The target was the protein component of ribonuclease P from Mucispirillum: MLLKEDVQKVVNALQFKPESFPRSNHVCKSKEFTLIYTGKRVSGSMFIVYYNILGSAGKAGFTVSKKVSKSSVERNKLKRRLREIYRRNKSKLPANISVIIRALPKAAGADFNEIKREILSLFNTIASKEHSNNAGKVL

The starting design was a 65-residue minibinder: DFEELGFEDDEEEELYFMLGEVIQIYRKYGVPADYEQYNDEQIRWAYRELMKAEEEREREAEEEQ

The two are predicted to dock like this:
């Protein structure tokens, strides 16, 4: 567990000593990705689903860490499977919810039915949590 | 069917993940920062330093038990 002082040291280093870092031409500028990654999340053993409201219609992103596989072919194959599962099951989510589905190392070697089972379970958890937020109010 | 959020390469994809984790940590501990000005190397460094610090705190806690 971090302490506030650990975090403050990192922020200070970047604020007061910026010249100690290599220059880069690429800066992360997508507010949509930032909003989703800083929203809520649900986790299983093979996947994390980050979610947030971006607008009236839900969007989706699919990310596979190189820790899952160093092969870009295998990572793209997993992304394709995740896209298909999302496409066929997005109606289980509230219509305005956008997601990023991120694969964890344990997703390597999982078969399609295992992947589908966990993703659907995580979607059901999201749907339940968003309903229960309204029903959890004290009478 | 749906609008997909996509990237051209896996490195940029990882940078967005790292930035998101850094921002969540800053917010969790109430430390304001101008993270919108971070470049790619600053994002990587911040993420790695926060992970190192967390790991060190976990090790120290285990040694005190």
């Amino acid at each position: 567990m971090l302490l506030k002082e650990d975090v403050q040291k990192v922020v200070n280093a970047l604020q007061f000593k910026p010249e100690s870092f290599p220059r880069s031409n690429h800066v992360c500028k997508s507010k949509e990705f930032t909003l989703i990654y800083t929203g809520k999340r649900v986790s299983g053993s093979m996947f994390i689903v980050y979610y947030n409201i971006l607008g009236s219609a839900g969007k989706a992103g699919f990310t596979v860490s190189k820790k899952v596989s160093k092969s870009s072919v295998e990572r793209n194959k997993l992304k394709r499977r995740l896209r298909e599962i999302y496409r066929r099951n997005k109606s289980k989510l509230p219509a305005n919810i956008s997601v990023i589905i991120r694969a964890l190392p344990k997703a390597a070697g999982a078969d399609f039915n295992e992947i589908k089972r966990e993703i659907l379970s995580l979607f059901n958890t999201i749907a339940s949590k968003e309903h229960s937020n309204n029903a959890g109010k004290v009478l | 069917d749906f609008e997909e959020l996509g990237f051209e390469d896996d490195e940029e994809e990882e940078l967005y993940f790292m930035l998101g984790e850094v921002i969540q940590i800053y917010r969790k501990y109430g430390v304001p920062a101008d993270y919108e000005q971070y470049n790619d190397e600053q994002i990587r460094w911040a993420y790695r330093e926060l992970m190192k610090a967390e790991e060190e705190r976990e090790r120290e806690a285990e040694e005190e038990q």

The site was broad and rich in basic residues. The binder's acidic opening loop ran along a target strand at Lys59 to Phe62. Its first helix crossed the target's Phe33, Tyr37 and Arg102, and both its helices met a largely hydrophobic stretch of the target from Leu2 to Leu14. All structures and binding effects here were computed, and none was tested by experiment.

Trial 1 combined Phe7Tyr, Tyr29Met and Glu36Asp, and predicted affinity went up. In the opening loop, Tyr7 kept the target's Phe33 and also reached Thr63. Met29, ending the first helix, stayed against the target's Leu2, Lys4 and Val7 but gave up Leu3 and a hydrogen bond to the Leu2 backbone. Position 36 had no stable contact either way. No single mutation could be credited, and all three entered the parent sequence, the best design so far and the basis for further mutations.

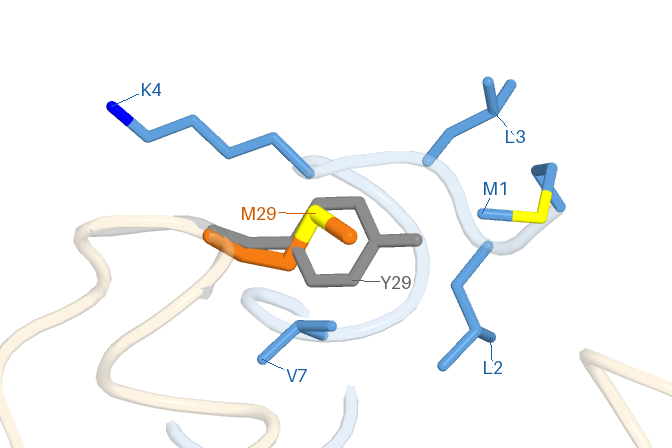
Tyr29Met beside the target's Leu2, Lys4 and Val7, with the old side chain gray, the new one orange and target residues blue. Dashes in these pictures mark polar contacts in a single prediction; the text goes by what most predictions agree on, which may be fewer bonds.

For the Glu13Ala, Tyr26Ala and Ala53Ile variant of trial 2, predicted binding deteriorated sharply. Alanine at 13 lost a salt bridge to the target's Lys79 and a hydrogen bond to its Val64 backbone, while alanine at 26 removed a ring that had covered the target's Val7 and Val11. These first-helix losses probably outweighed the wider reach of Ile53.

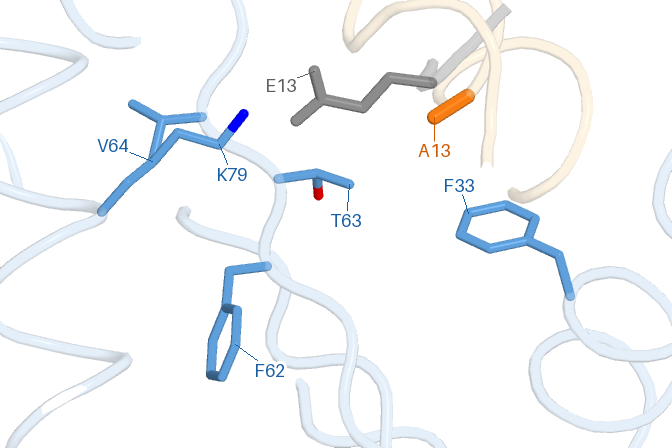
Glu13Ala near the target's Thr63, Val64 and Lys79.

Next to the parent sequence, trial 3's Phe2Tyr, Leu19Asn and Glu58Lys variant was predicted to bind worse. Tyr2 sat among the same target residues as phenylalanine, including Phe62 and Tyr86. Asn19 settled against the target's Cys28, and Lys58 made no lasting contact. Burying new polar groups may have been costly, but the contacts gave no clear answer.

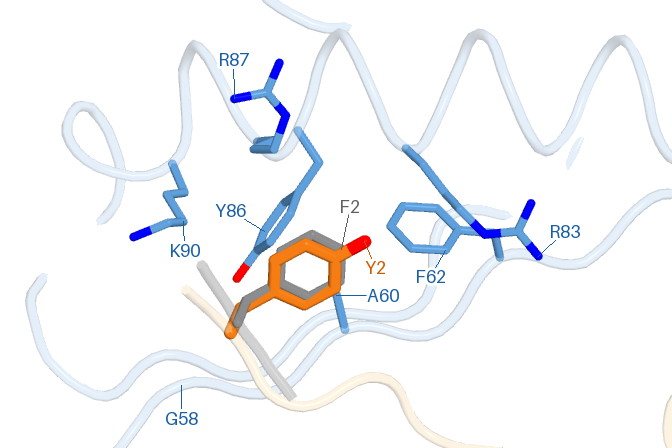
Phe2Tyr among the target's Ala60, Phe62, Tyr86, Arg87 and Lys90.

When trial 4 put Glu3Ile, Glu21Lys and Tyr38Pro into the binder, modeled affinity fell steeply. The variant could not be placed reliably on the target. In the parent sequence, Glu3 and Glu21 had paired with the target's Lys59 and Arg41, so removing one charge and reversing the other plausibly suited this basic surface poorly. Proline may also have distorted the loop between the binder's helices.

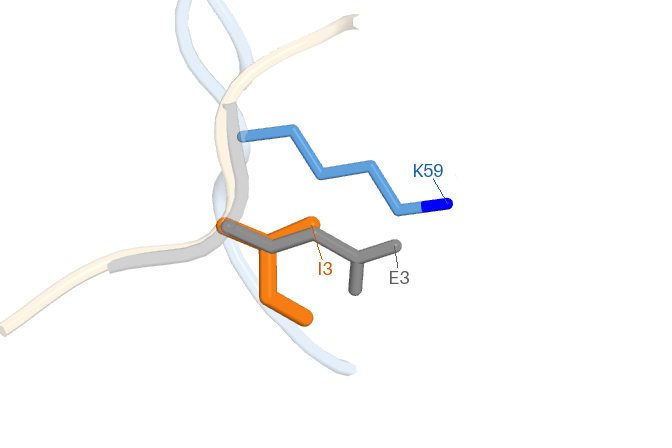
Glu3Ile next to the target's Lys59.

In trial 5, predicted affinity for the Ile25Met, Asp36Arg and Asp40Leu variant went down. Met25 held the target's Leu2 but let go of Val7, and Arg36 only grazed the target's Cys28. Leu40, at the start of the second helix, lay more firmly against the target's Asn25 and Val27. That gain may not have repaid the lost packing and the removal of two negative charges.

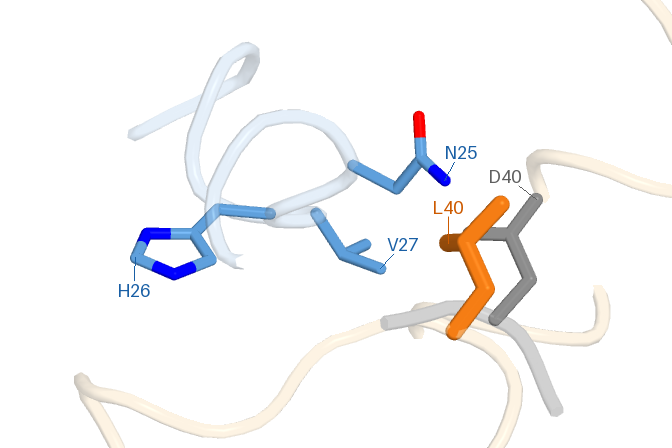
Asp40Leu alongside the target's Asn25, His26 and Val27.

For trial 6's Phe2Tyr, Phe17Tyr and Glu21His variant, computed binding deteriorated greatly. Both tyrosines kept the neighbors of the rings they replaced. His21, however, lost glutamate's salt bridge to the target's Arg41 and hydrogen bond to Tyr50, and made nothing in return. That was the most visible cost, though the added hydroxyls could have contributed.

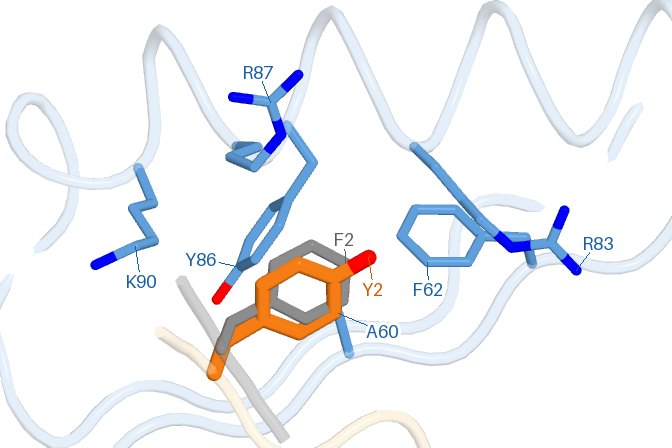
Phe2Tyr with the target's Phe62, Arg83, Tyr86 and Arg87.

Compared with the parent sequence, the Glu14Asp and Phe17Lys variant of trial 7 was expected to bind far worse. No trustworthy arrangement of the complex emerged. Both original residues had engaged the target's Arg102, Glu14 by charge and Phe17 by packing. Aspartate has a shorter reach, and lysine would probably have put a positive charge beside that arginine.

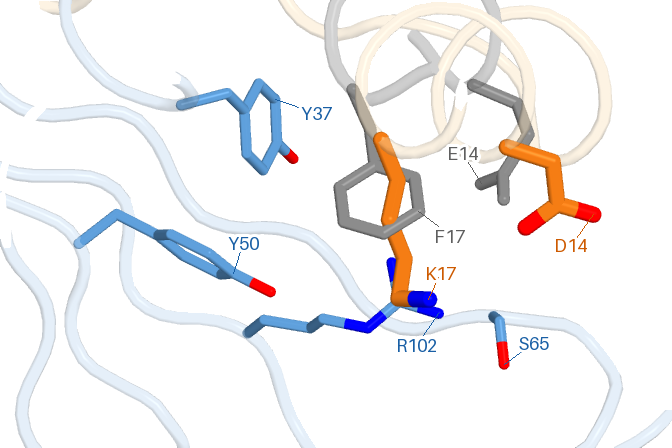
Phe17Lys and Glu14Asp near the target's Tyr37, Tyr50, Ser65 and Arg102.

With Asp10Glu, Ala46Gln and Glu54Ala in the binder in trial 8, predicted affinity fell. Glu10 preserved the salt bridge to the target's Arg75, Ala54 still touched its Leu2, and Gln46 pressed against its Val10 and Leu14. A polar amide may have been a poor partner for those two hydrophobic residues, although no mutated position lost an obvious contact.

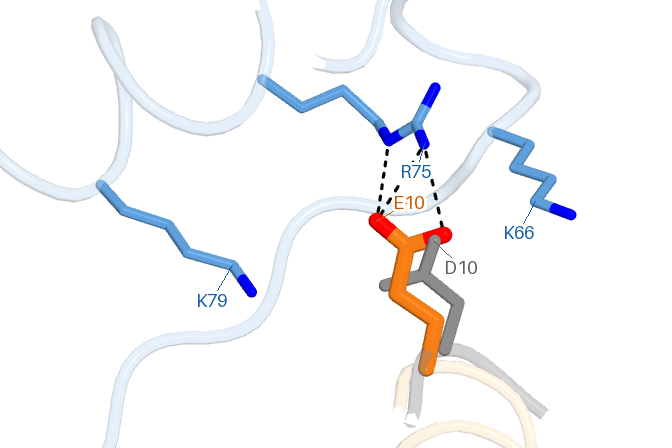
Asp10Glu among the target's Lys66, Arg75 and Lys79.

Trial 9 brought Phe17His, Arg27Lys and Leu50Phe, and predicted affinity went down. His17 left the target's Tyr37 and Arg102 for Ser65, and the binder's Glu14 lost its salt bridge to that arginine. Lys27 hydrogen-bonded to the target backbone at Thr38 and Gly39, and Phe50 added the target's Leu2, but these gains apparently fell short.

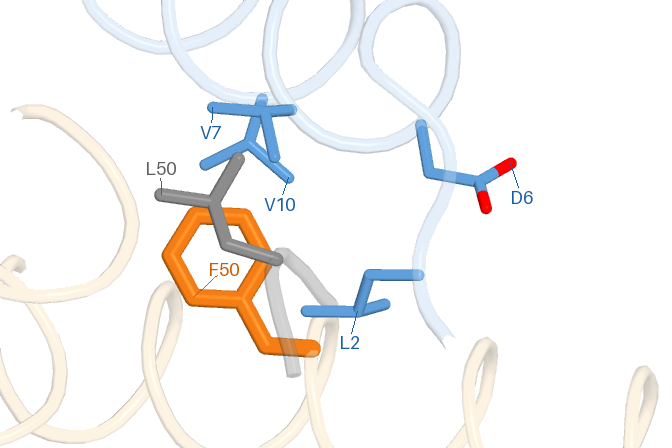
Leu50Phe beside the target's Leu2, Val7 and Val10.

For the Phe2Ala, Leu19Met and Ile23Leu variant in trial 10, modeled binding deteriorated severely. Phe2 had nestled among the target's Ala60, Phe62, Tyr86, Arg87 and Lys90, and alanine held none of them. Met19 remained marginal, while Leu23 sat more loosely on the target's Thr38. Emptying the aromatic pocket was the likeliest cause, though it was not tested alone.

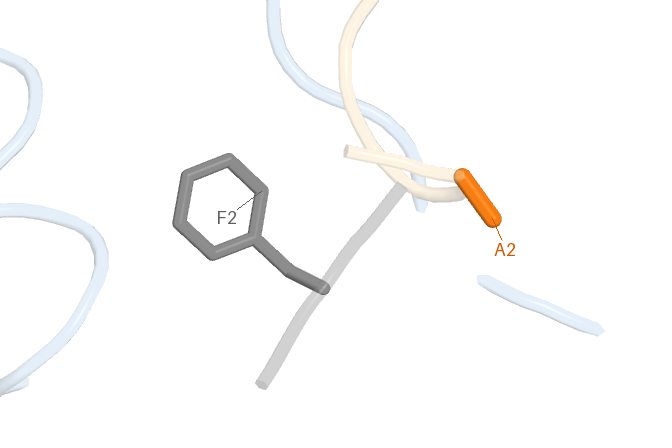
Phe2Ala, with the old binder laid onto the new pose and no target residue near enough to draw.

Next to the parent sequence, trial 11's Tyr26Met and Ala53Leu variant was predicted to bind worse. Met26 kept the target's Val11 but lost Val7, and the bulkier Leu53 found no partner beyond the target's Asp6. A broad ring probably spanned the two valines better than a flexible chain could.

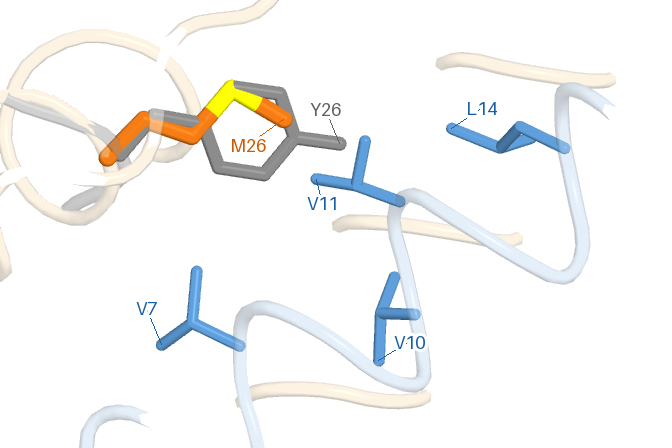
Tyr26Met facing the target's Val7, Val10, Val11 and Leu14.

When Phe17Ile, Ala46Val and Glu54Leu went into the binder in trial 12, computed affinity held about level. Ile17 traded the target's Tyr37 and Arg102 for Thr63 and Ser65, and the binder's Glu14 again lost its salt bridge. Val46 offered a nonpolar surface to the target's Val10 and Leu14, while Leu54 stayed on its Leu2. Gains and losses may have canceled, and the parent sequence was retained.

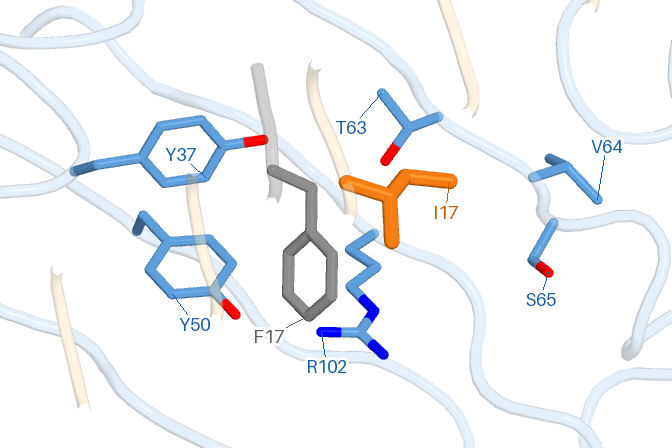
Phe17Ile with the target's Tyr37, Thr63, Ser65 and Arg102.

In trial 13, predicted affinity for the Glu21Met, Met29Phe and Tyr38Phe variant went up. Met21 exchanged glutamate's polar bonds for packing against the target's Tyr37 and Tyr50, suggesting that the salt bridge was dispensable if something useful replaced it. Phe29 added the target's Leu3 to its neighbors, and Phe38 stayed on the target's Leu14. Better hydrophobic matching was a plausible common thread, and all three mutations joined the parent sequence.

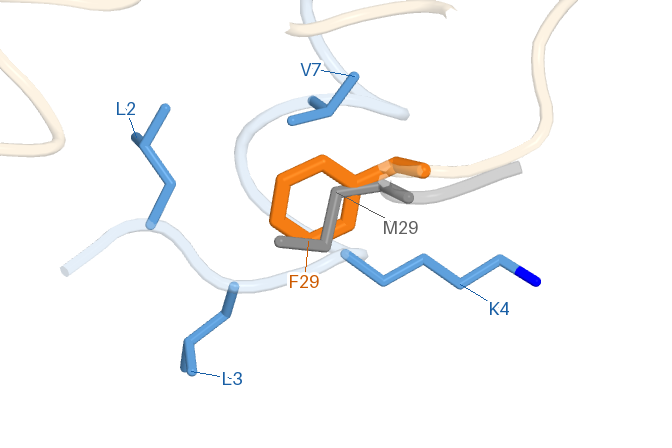
Met29Phe against the target's Leu2, Leu3, Lys4 and Val7.

For trial 14's Phe29Tyr and Asp36Glu variant, which restored two starting residues, predicted binding deteriorated sharply. Tyr29 kept the same neighbors and regained its hydrogen bond to the target's Leu2 backbone, while Glu36 had no stable partner. Nearby, the binder's Tyr35 slipped off the target's Lys31 and Thr34. The contacts did not explain so large a drop, and since both positions had also changed together in trial 1, either could have been responsible.

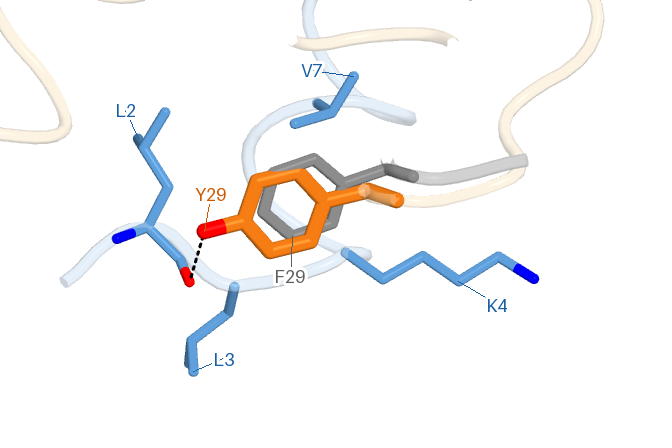
Phe29Tyr beside the target's Leu2, Leu3, Lys4 and Val7.

Against the parent sequence, the Tyr16Lys, Asp36Ser and Asp40Ala variant of trial 15 was expected to bind much worse. Its position on the target was too uncertain to read. Tyr16 had rested on the target's Lys29, Ser30 and Phe33, and Asp40 on its His26. Losing that ring while making the binder more positive probably hurt both fit and charge attraction.

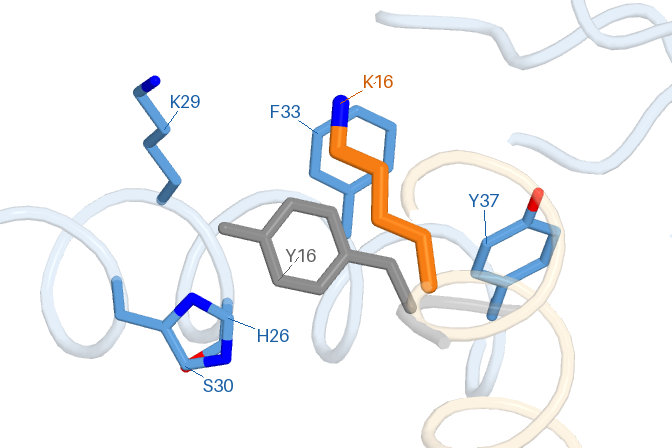
Tyr16Lys, laid onto the earlier design's pose, near the target's Lys29, Ser30 and Phe33.

When trial 16 introduced Leu5Arg and Phe17Asn, modeled affinity fell a long way. Again there was no dependable model of the complex. Leu5 had tucked against target residues including Phe33, Ala60 and Ile100, a mostly nonpolar spot likely to resist a long, charged side chain. Asparagine also removed the ring that had met the target's Tyr37 and Arg102.

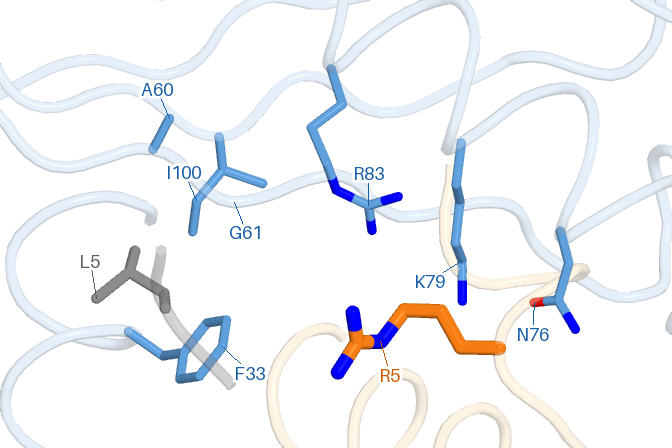
Leu5Arg, laid onto the earlier design's pose, among the target's Phe33, Ala60, Lys79, Arg83 and Ile100.

Trial 17 paired Ile23Val with Val31Gln, and predicted affinity went down steeply. Val23 still touched the target's Thr34 and Thr38, while Gln31 kept the target's Val11 and added a hydrogen bond to its Gln8. Both mutations reduced hydrophobic character, which may have mattered, but the contacts alone did not account for the result.

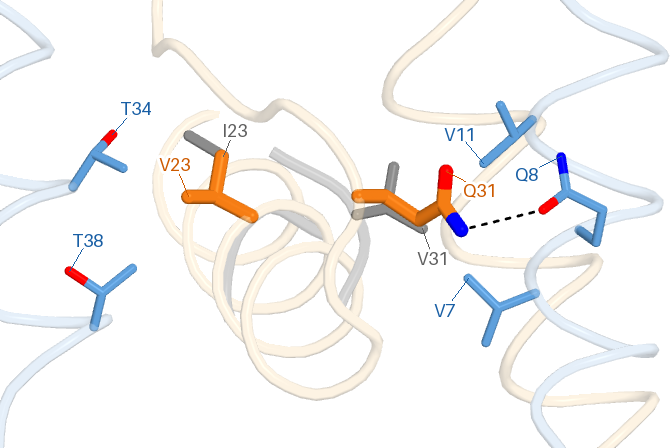
Ile23Val and Val31Gln with the target's Gln8, Val11, Thr34 and Thr38.

For the Gln24Arg and Tyr35Gln variant of trial 18, binding was predicted to improve. Arg24, in the first helix, kept a hydrogen bond to the target's Tyr37 backbone, added one to the Gly39 backbone, and lay along Tyr37, Thr38 and Arg41, despite that arginine's like charge. In the connecting loop, Gln35 replaced some ring packing with hydrogen bonds to the target's Thr34 and the backbone of Cys28 and Ser30. Either set of bonds could have driven the gain, and both mutations were kept.

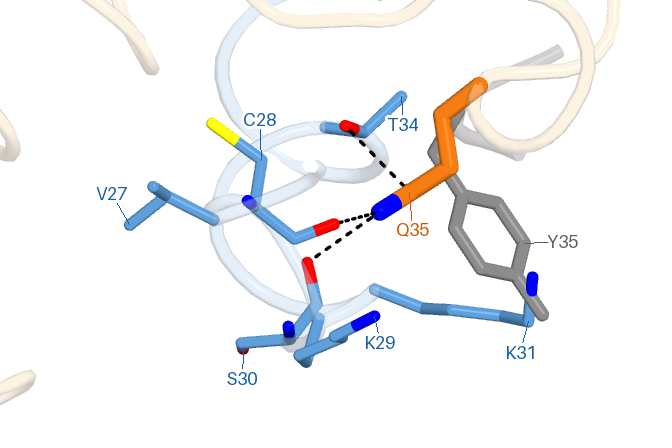
Tyr35Gln near the target's Cys28, Ser30, Lys31 and Thr34.

That variant was the best overall, with predicted binding far better than at the start. It carried Phe7Tyr, Glu21Met, Gln24Arg, Tyr29Phe, Tyr35Gln, Glu36Asp and Tyr38Phe: DFEELGYEDDEEEELYFMLGMVIRIYRKFGVPADQDQFNDEQIRWAYRELMKAEEEREREAEEEQ

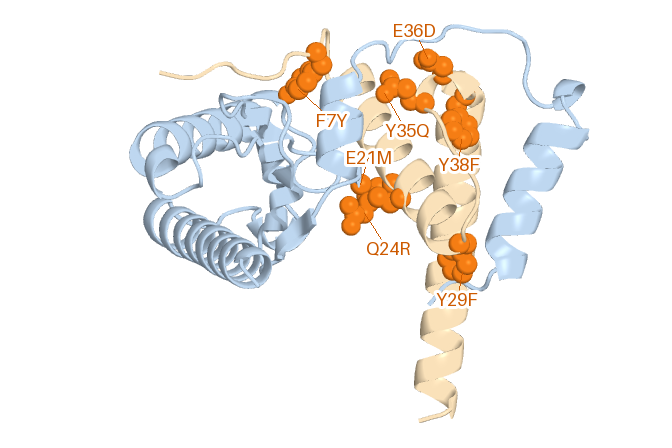
The final complex, with the target pale blue, the binder pale orange and side chains that differ from the start as orange spheres.

The predictions favored hydrophobic anchors spread across the site, though mutations always came in groups and individual roles remained inferences. The binder's Phe2 filled the pocket by the target's Phe62 and Tyr86, while its Leu5, Tyr7 and Tyr16 gathered around the target's Phe33. Binder residues Phe17 and Met21 covered the target's Tyr37, with isoleucine tolerated at 17 in one combination. The target's stretch from Leu2 to Leu14 suited large side chains, supplied by the binder's Tyr26, Phe29, Phe38, Leu50 and the never-mutated Trp45.

Around those anchors, the predictions favored acids at binder positions 3, 4, 10, 13, 14 and 36, facing the target's Lys59, Arg83, Arg75, Lys79, Arg102 and Lys31, plus side chains at 24 and 35 that could hydrogen-bond to its backbone. They disfavored combinations that cut anchors down to alanine, put tyrosine at 2 or 29, or made hydrophobic contacts polar, as at 17, 31 and 46. Variants with positive charge at 5, 16, 17 or 21 fared very badly. The one added positive residue that was kept, Arg24, brought packing and hydrogen bonds with it.